The target is RNA polymerase subunit sigma-70 from Bacteroidota, possibly a single domain of it.

Target sequence: MSQAEDILLVSQVNLFGRRRAFDTLVRKYQGPVRRLLMGLTAGDRELSADIAQDTFLKAWMYIGTYKATAKFQTWLFSIAYNVFYDYMNLCKKHSHEDIDAKEYFLTNDDASGVEKNIDLYRALEKIRPEQRTAIVLFYLEGQKQDHIARIMGIPLSTVKTHISRGKEQLAKLLKR

Starting binder, 72 residues: MSLREKVKRVFNLAKDELKRRGISEEDIEYFKEIFLYFTIKKFKDFLEDMDFSELKQLIKYALKIAINLNKI

A model of the two together, with the target as the first chain:
Amino acid sequence: MSQAEDILLVSQVNLFGRRRAFDTLVRKYQGPVRRLLMGLTAGDRELSADIAQDTFLKAWMYIGTYKATAKFQTWLFSIAYNVFYDYMNLCKKHSHEDIDAKEYFLTNDDASGVEKNIDLYRALEKIRPEQRTAIVLFYLEGQKQDHIARIMGIPLSTVKTHISRGKEQLAKLLKR
Amino acid sequence: MSLREKVKRVFNLAKDELKRRGISEEDIEYFKEIFLYFTIKKFKDFLEDMDFSELKQLIKYALKIAINLNKI
């Protein structure tokens, strides 16, 4: 039962406010959440850390609403996606002047092993956020498509379209 | 009374409520074995300080969550 640990920890938080139980959930899921966010932010370590911190703050605030209609990781990833999406919408309002600065920074990275990751992140950055998210969840995080639909709050058919179109764009970008 | 005996007694008290909710005896026994084994082995340090009332609340709550996740 891979979920028994999460169930017991969540129950202790909800019934008794046991902070150590929540801290255990953070230690368990901080790596997976940060890895997801590195994919979603296309390699932005500082932004990923900020979004991860906000994710766990919101998880603490809302853990009483976890209805167990999905696994805890799926629920947590949906919070992470929502925080990321809200941040991207805020950045759209602000980032009209800053878009060129980001592109310039990314094109100047030349470290060897990091160079392979940077090519992937540069490609991911150029894909629409919804398609990028579906690609990261499906190919990098190994999520089933019905779980992706639940994480993103969209129909399964839309998840399939995002994966198909994102895969086409990623292939074009990486072959160039 | 050992933690194992406390948990087993609490589960047996919750069992009647689960039966009244229409959950099969086979599913109840399945969750009992897996859930008790994991909770006792993995979380002994968290559980040993709980009194019987707290442990009863915890196990009932945790079983409700487990049933919802498995759509029993």

The structures here are computed, and so is every call on whether a change strengthens, weakens or preserves binding; nothing was measured.

### Trial 1: Tyr61Ile + Leu69Asn

Would swapping two residues of the binder's third helix, Tyr61Ile + Leu69Asn, be expected to keep, gain or lose binding to the target? Likely to lose it. The starting design is the baseline, and it stays so. Neither it nor the variant settles into a pose that can be trusted, so the contacts can't explain the drop. One possible factor is that asparagine is polar where leucine is greasy, but the two replacements come together and can't be told apart.

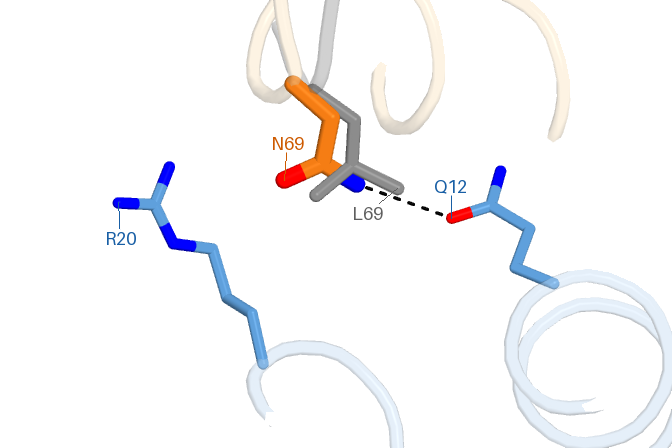
Close-up of Leu69Asn, with the old binder laid onto the new pose: old side chain gray, new one orange, target residues Gln12 and Arg20 blue. In every panel, a dashed line is a polar contact in that particular model; the text follows the consensus of the predictions, so the two can differ.

### Trial 2: Phe38Val + Met50Leu

Gain, loss or no change from Phe38Val, in the binder's second helix, + Met50Leu, in the loop after it? A predicted gain, and both replacements carry forward. The baseline has no dependable pose to compare with, but the variant does have contacts to read. Val38 rests against the target's Glu5 and Leu8, while Leu50 meets the target's Phe16. Both new side chains are hydrophobic, which probably suits the greasy Leu8 and Phe16. The pair shares the credit, since neither is tried alone.

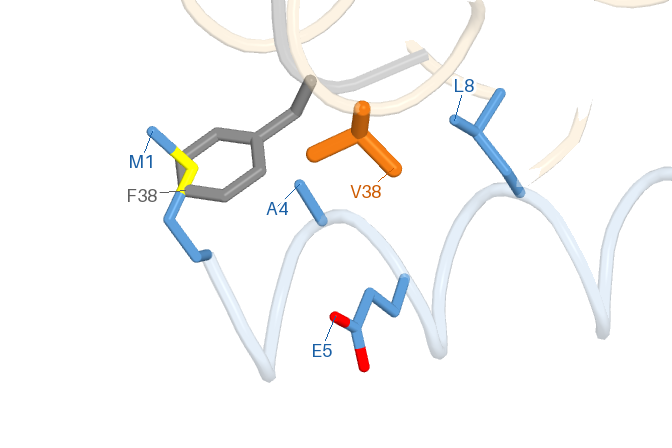
Close-up of Phe38Val, with target residues Met1, Ala4, Glu5 and Leu8.

### Trial 3: Phe43His

Tighter, looser or the same: what is the verdict on Phe43His, in the second helix? Looser, by prediction, so the baseline keeps its phenylalanine. There, Phe43 sits against the target's Glu5, Leu8 and Leu9. With histidine, the model no longer finds a placement it can stand behind. Histidine is also aromatic, but it is smaller and more polar, so it is probably a poorer partner for the two leucines.

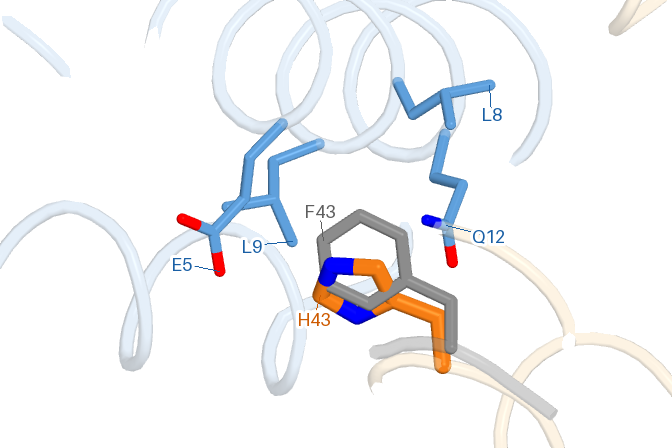
Close-up of Phe43His, with target residues Glu5, Leu8, Leu9 and Gln12.

### Trial 4: Phe46Leu

Compared with the baseline, does Phe46Leu, one helical turn further along the second helix, improve binding to the target? Yes, binding is predicted to improve, and Leu46 joins the baseline. The contacts don't show why. Phe46 packs against the target's Arg20 and Ala21, and Leu46 keeps only Arg20. The hydrogen bond from the binder's backbone here to the target's Arg18 is unchanged, and Leu58 loses its contact with the target's Phe16. Perhaps the smaller side chain simply fits with less crowding.

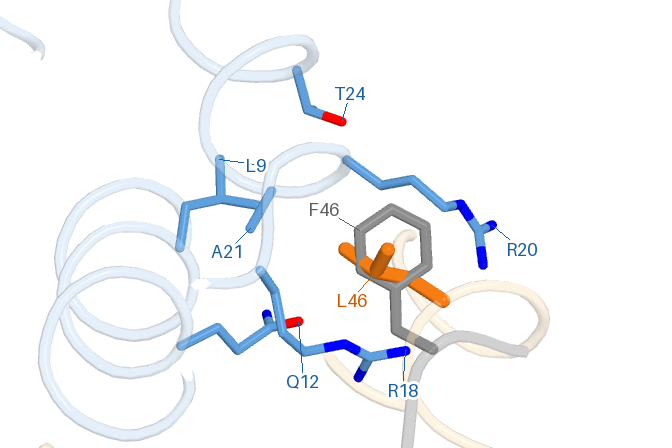
Close-up of Phe46Leu, with target residues Leu9, Gln12, Arg18, Arg20, Ala21 and Thr24.

### Trial 5: Leu50Arg + Leu69Met

Is the Leu50Arg + Leu69Met variant likely to keep, gain or lose binding? It is likely to lose it, and by a wide margin, so both leucines stay. In the baseline, Leu50 only grazes the target's Phe16 and Arg18, whereas Leu69 packs against the target's Gln3, Ile7, Ala68 and Ala70. The variant has no trustworthy pose. Arg50 would bring a positive charge close to the target's own Arg18, which may count against it, but the trial doesn't separate its effect from that of Met69.

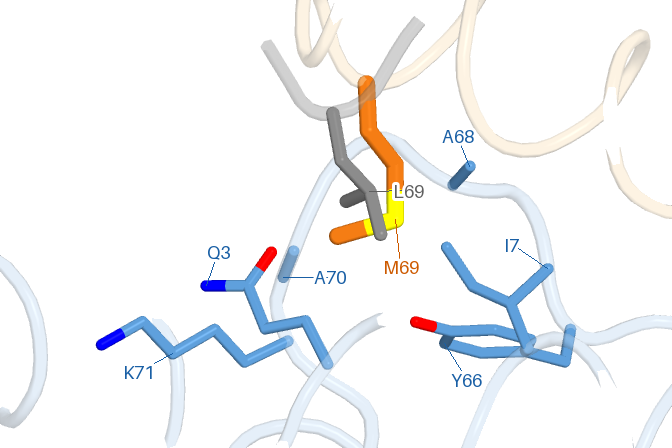
Close-up of Leu69Met, with target residues Gln3, Ile7, Tyr66, Ala68, Ala70 and Lys71.

### Trial 6: Tyr61Asp

Gain, loss or no change from Tyr61Asp, in the third helix? A large predicted loss, and the tyrosine is retained. Tyr61 lies against the target's Ser11, Asn14 and Leu15, and also hydrogen-bonds to Asn14. With aspartate, no reliable pose remains. Tyrosine offers a broad aromatic face as well as a polar hydroxyl. Aspartate is small and charged, so it probably can't replace the packing, above all against Leu15. This replacement is made alone, so the loss belongs to it.

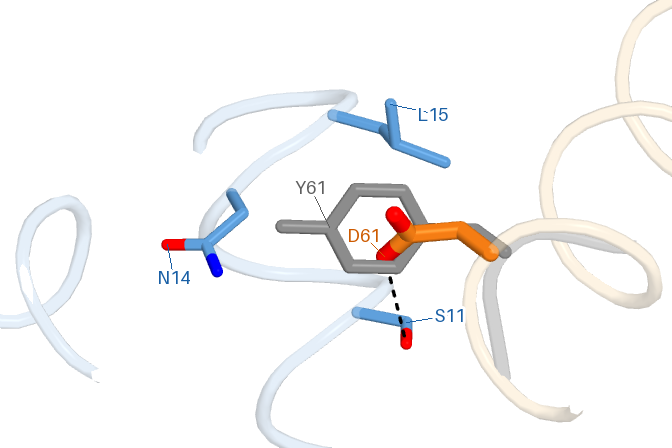
Close-up of Tyr61Asp, with target residues Ser11, Asn14 and Leu15.

### Trial 7: Glu54Tyr + Tyr61Thr

What is the verdict on Glu54Tyr + Tyr61Thr, both in the third helix: tighter, looser or the same? Much looser, according to the prediction, and the baseline is unchanged. Before the change, Glu54 packs against the target's Phe16, and Tyr61 makes its contacts with Ser11, Asn14 and Leu15. Afterwards the model offers no dependable placement. Threonine keeps a hydroxyl but loses the aromatic ring, which suggests that a polar group alone isn't enough at position 61. How much Tyr54 adds to the loss is unknown.

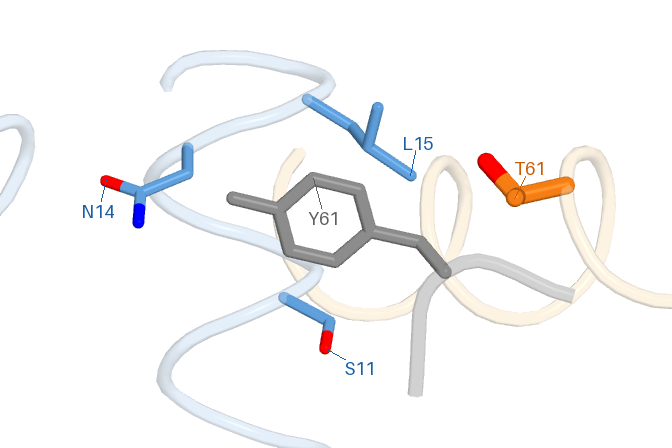
Close-up of Tyr61Thr, with the variant laid onto the earlier design's pose and target residues Ser11, Asn14 and Leu15.

### Trial 8: Ala62Gly

Set against the baseline, does Ala62Gly, next door in the third helix, improve binding? No, binding is predicted to decline sharply, and Ala62 stays. The alanine makes only light contact with the target's Ile7, Leu8 and Ser11, so lost contact seems a thin explanation for so large a drop. Glycine also makes helices more flexible, and a less stable third helix may be the greater cost. The variant has no confident placement.

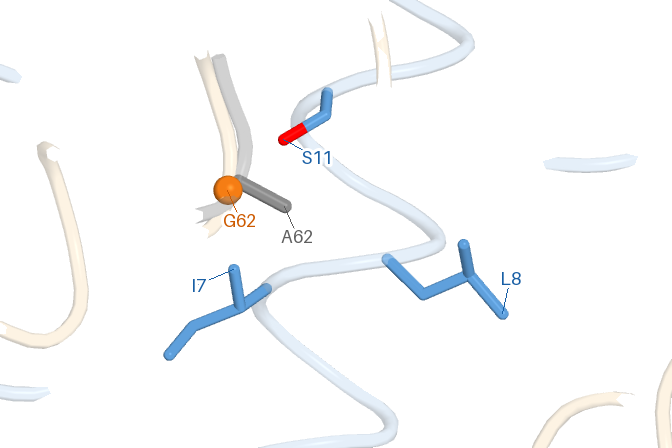
Close-up of Ala62Gly, with target residues Ile7, Leu8 and Ser11.

### Trial 9: Asp45Lys + Glu54Gln

Would Asp45Lys, in the second helix, + Glu54Gln, in the third, be expected to keep, gain or lose binding? To lose it, by a large margin, so neither is adopted. Asp45 lies at the edge of contact with the target's Arg20, and Glu54 packs against the target's Phe16. The variant yields no pose worth trusting. Lys45 puts a positive charge near a positively charged arginine, a plausible source of repulsion, though Gln54 could share the blame.

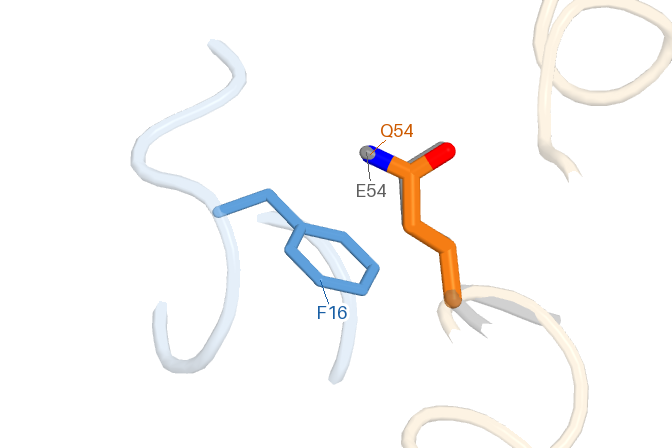
Close-up of Glu54Gln, with target residue Phe16.

### Trial 10: Ile65Leu

Gain, loss or no change from Ile65Leu, in the third helix? A predicted gain, and Leu65 enters the baseline. Ile65 packs against the target's Ile7 and Ala68; Leu65 keeps both and adds Lys67. Elsewhere, Phe35 now meets Leu8, Leu58 meets Phe16, and the side chain of Asn68 hydrogen-bonds to the backbone of Lys67, while Leu69 gives up Ile7. Leucine and isoleucine are equally hydrophobic, so the benefit probably comes from leucine's different shape.

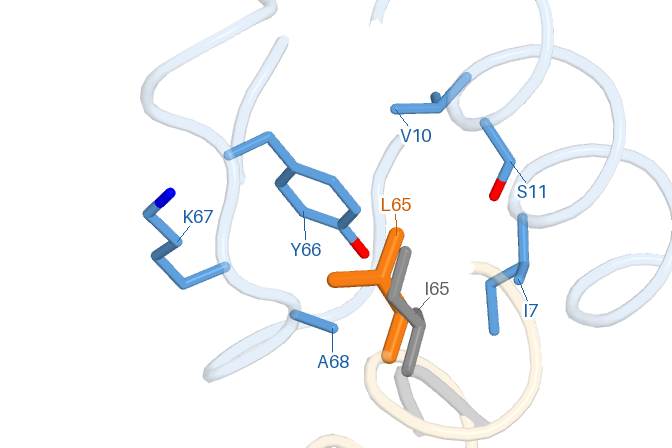
Close-up of Ile65Leu, with target residues Ile7, Val10, Ser11, Tyr66, Lys67 and Ala68.

### Trial 11: Asn68Phe

Tighter, looser or the same binding from Asn68Phe, near the end of the third helix? Much looser, the prediction says, and Asn68 remains. Phe68 still packs against the target's Ala68 and adds Thr69, but the hydrogen bond to the backbone of Lys67 disappears. The binder's Ile34, Leu58 and Leu65 also lose contacts, with the target's Met1, Phe16 and Lys67 respectively. Phenylalanine's side chain can't form that hydrogen bond, and its bulk may disturb the neighboring fit.

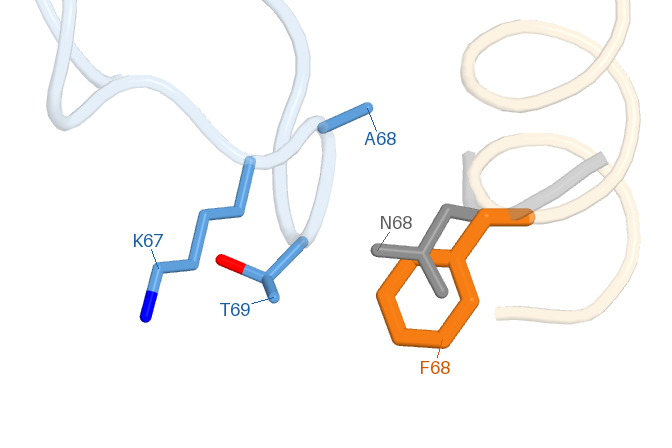
Close-up of Asn68Phe, with target residues Lys67, Ala68 and Thr69.

### Trial 12: Val7Leu + Leu18Ile

Does the Val7Leu + Leu18Ile version, changed only in the first helix, improve on the baseline's binding? No, a decline is predicted, and both original residues stay. Neither position has a steady contact with the target before or after, so the interface doesn't explain the result. Any effect is presumably indirect, perhaps through the binder's own packing.

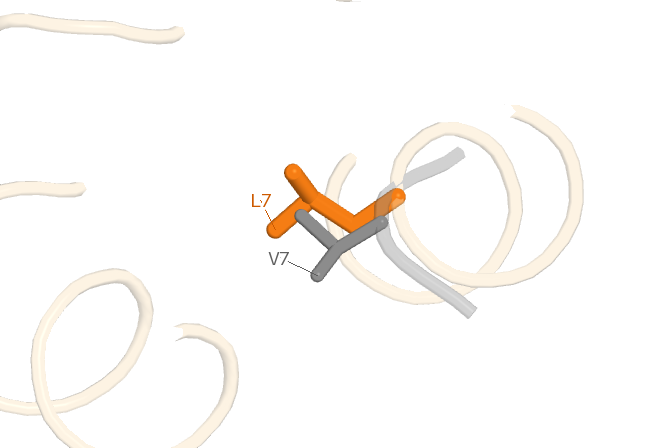
Close-up of Val7Leu, with no target residue close enough to be drawn.

### Trial 13: Lys42Leu + Glu54Asp

Is Lys42Leu, in the second helix, + Glu54Asp, in the third, likely to keep, gain or lose binding? Likely to lose it, and heavily, so the baseline stands. Lys42 packs against the target's Glu5 and forms a salt bridge with it; Leu42 keeps the packing but has no charge to pair. Asp54 still touches the target's Phe16, and Ala62 gains Leu8. The missing salt bridge is the likeliest cause, though the shorter Asp54 isn't ruled out.

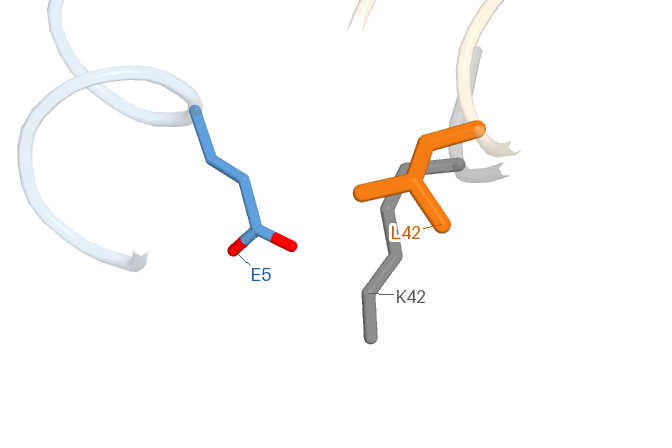
Close-up of Lys42Leu, with target residue Glu5.

### Trial 14: Asp49Glu + Ala66Ile

Gain, loss or no change from Asp49Glu, in the second helix, + Ala66Ile, in the third? A large predicted loss, and neither is carried forward. The contacts offer little explanation. Glu49 preserves the salt bridge with the target's Arg18, Ile66 packs on Ala4 and Ile7 where Ala66 only skims Ile7, and Leu58 gains Leu8. The one contact lost is between Ile34 and the target's Met1. Isoleucine is much bulkier than alanine, so it may force a poorer overall fit.

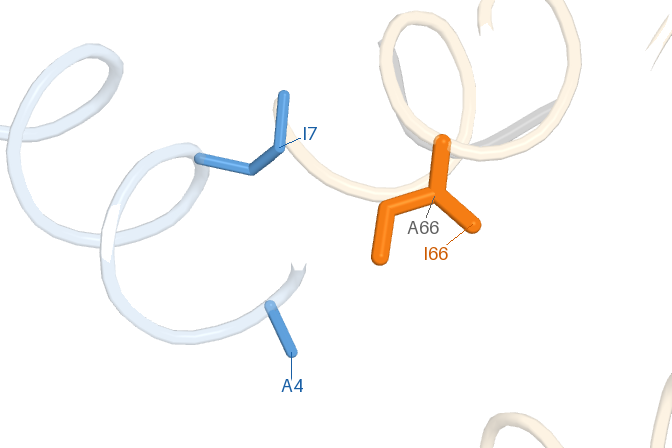
Close-up of Ala66Ile, with target residues Ala4 and Ile7.

### Trial 15: Asp49Glu + Leu58Val

What is the verdict on Asp49Glu, back again, + Leu58Val, in the third helix: tighter, looser or the same? Tighter, by prediction, and both join the baseline. Glu49 now forms salt bridges with the target's Arg18 and Arg20, where Asp49 reaches only Arg18; its longer side chain may help. Val58 keeps Gln12, Leu15 and Phe16 but drops Ser11. Leu50 gains Arg18, Gln57 gains Phe16 and Ala62 gains Ile7, while Leu69 loses Ala70. The two replacements share the credit.

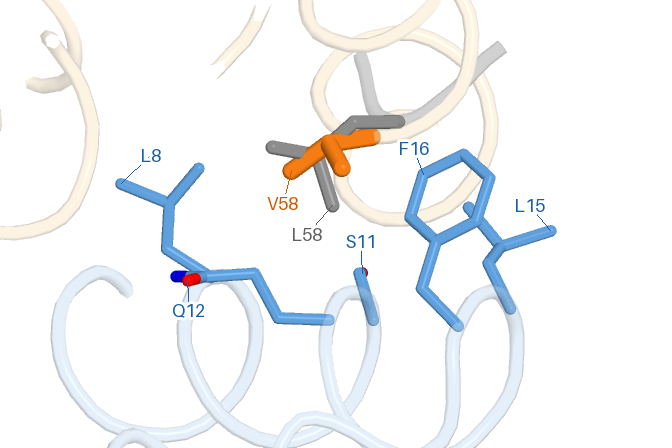
Close-up of Leu58Val, with target residues Leu8, Ser11, Gln12, Leu15 and Phe16.

### The best design

The best design is the one from trial 15. It carries Phe38Val, Phe46Leu, Asp49Glu, Met50Leu, Leu58Val and Ile65Leu, and is predicted to bind far better than the start, with a confident modelled interface.

Final binder: MSLREKVKRVFNLAKDELKRRGISEEDIEYFKEIFLYVTIKKFKDLLEELDFSELKQVIKYALKLAINLNKI

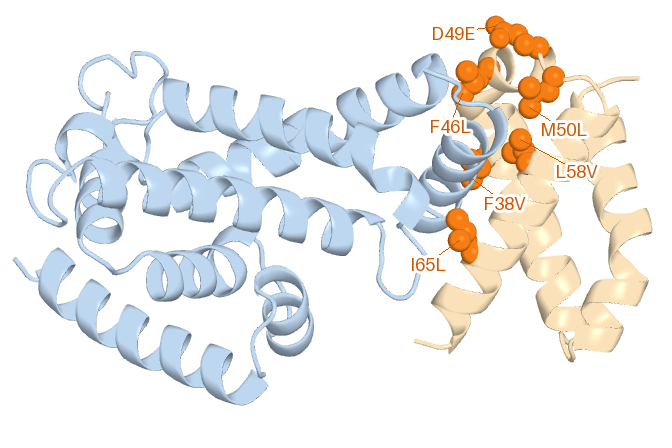
The whole final complex, target pale blue and binder pale orange, with side chains that differ from the start as orange spheres.

### What this target wants from a binder

The predictions favor a binder whose second and third helices carry the interface. Hydrophobic side chains suit the target's greasy surface: Phe43 against Leu8 and Leu9, and Leu65 against Ile7, Val10 and Ala68. Leucine is also favored over phenylalanine at 46. Val38, Leu50 and Val58 belong to successful pairs, so their separate worth is less certain.

Charge should complement the target. Lys42 pairs with Glu5, and Glu49 with Arg18 and Arg20. A positive charge at 45 or 50 looks risky near those arginines, though both were tried only in pairs.

Two positions call for more specific side chains. Tyr61 combines packing with a hydrogen bond to Asn14, and aspartate alone is predicted to cost a great deal there. Asn68 bonds to the backbone of Lys67, and phenylalanine is a poor substitute despite its added packing.

The predictions also advise against glycine at 62, and, more tentatively, against bulk at 66. Positions 54 and 69 remain open: every change there came with another and was predicted to weaken binding, so keeping Glu54 and Leu69 is the cautious choice. More contact isn't always better, either, since some losing variants gained contacts and some winning ones gave them up.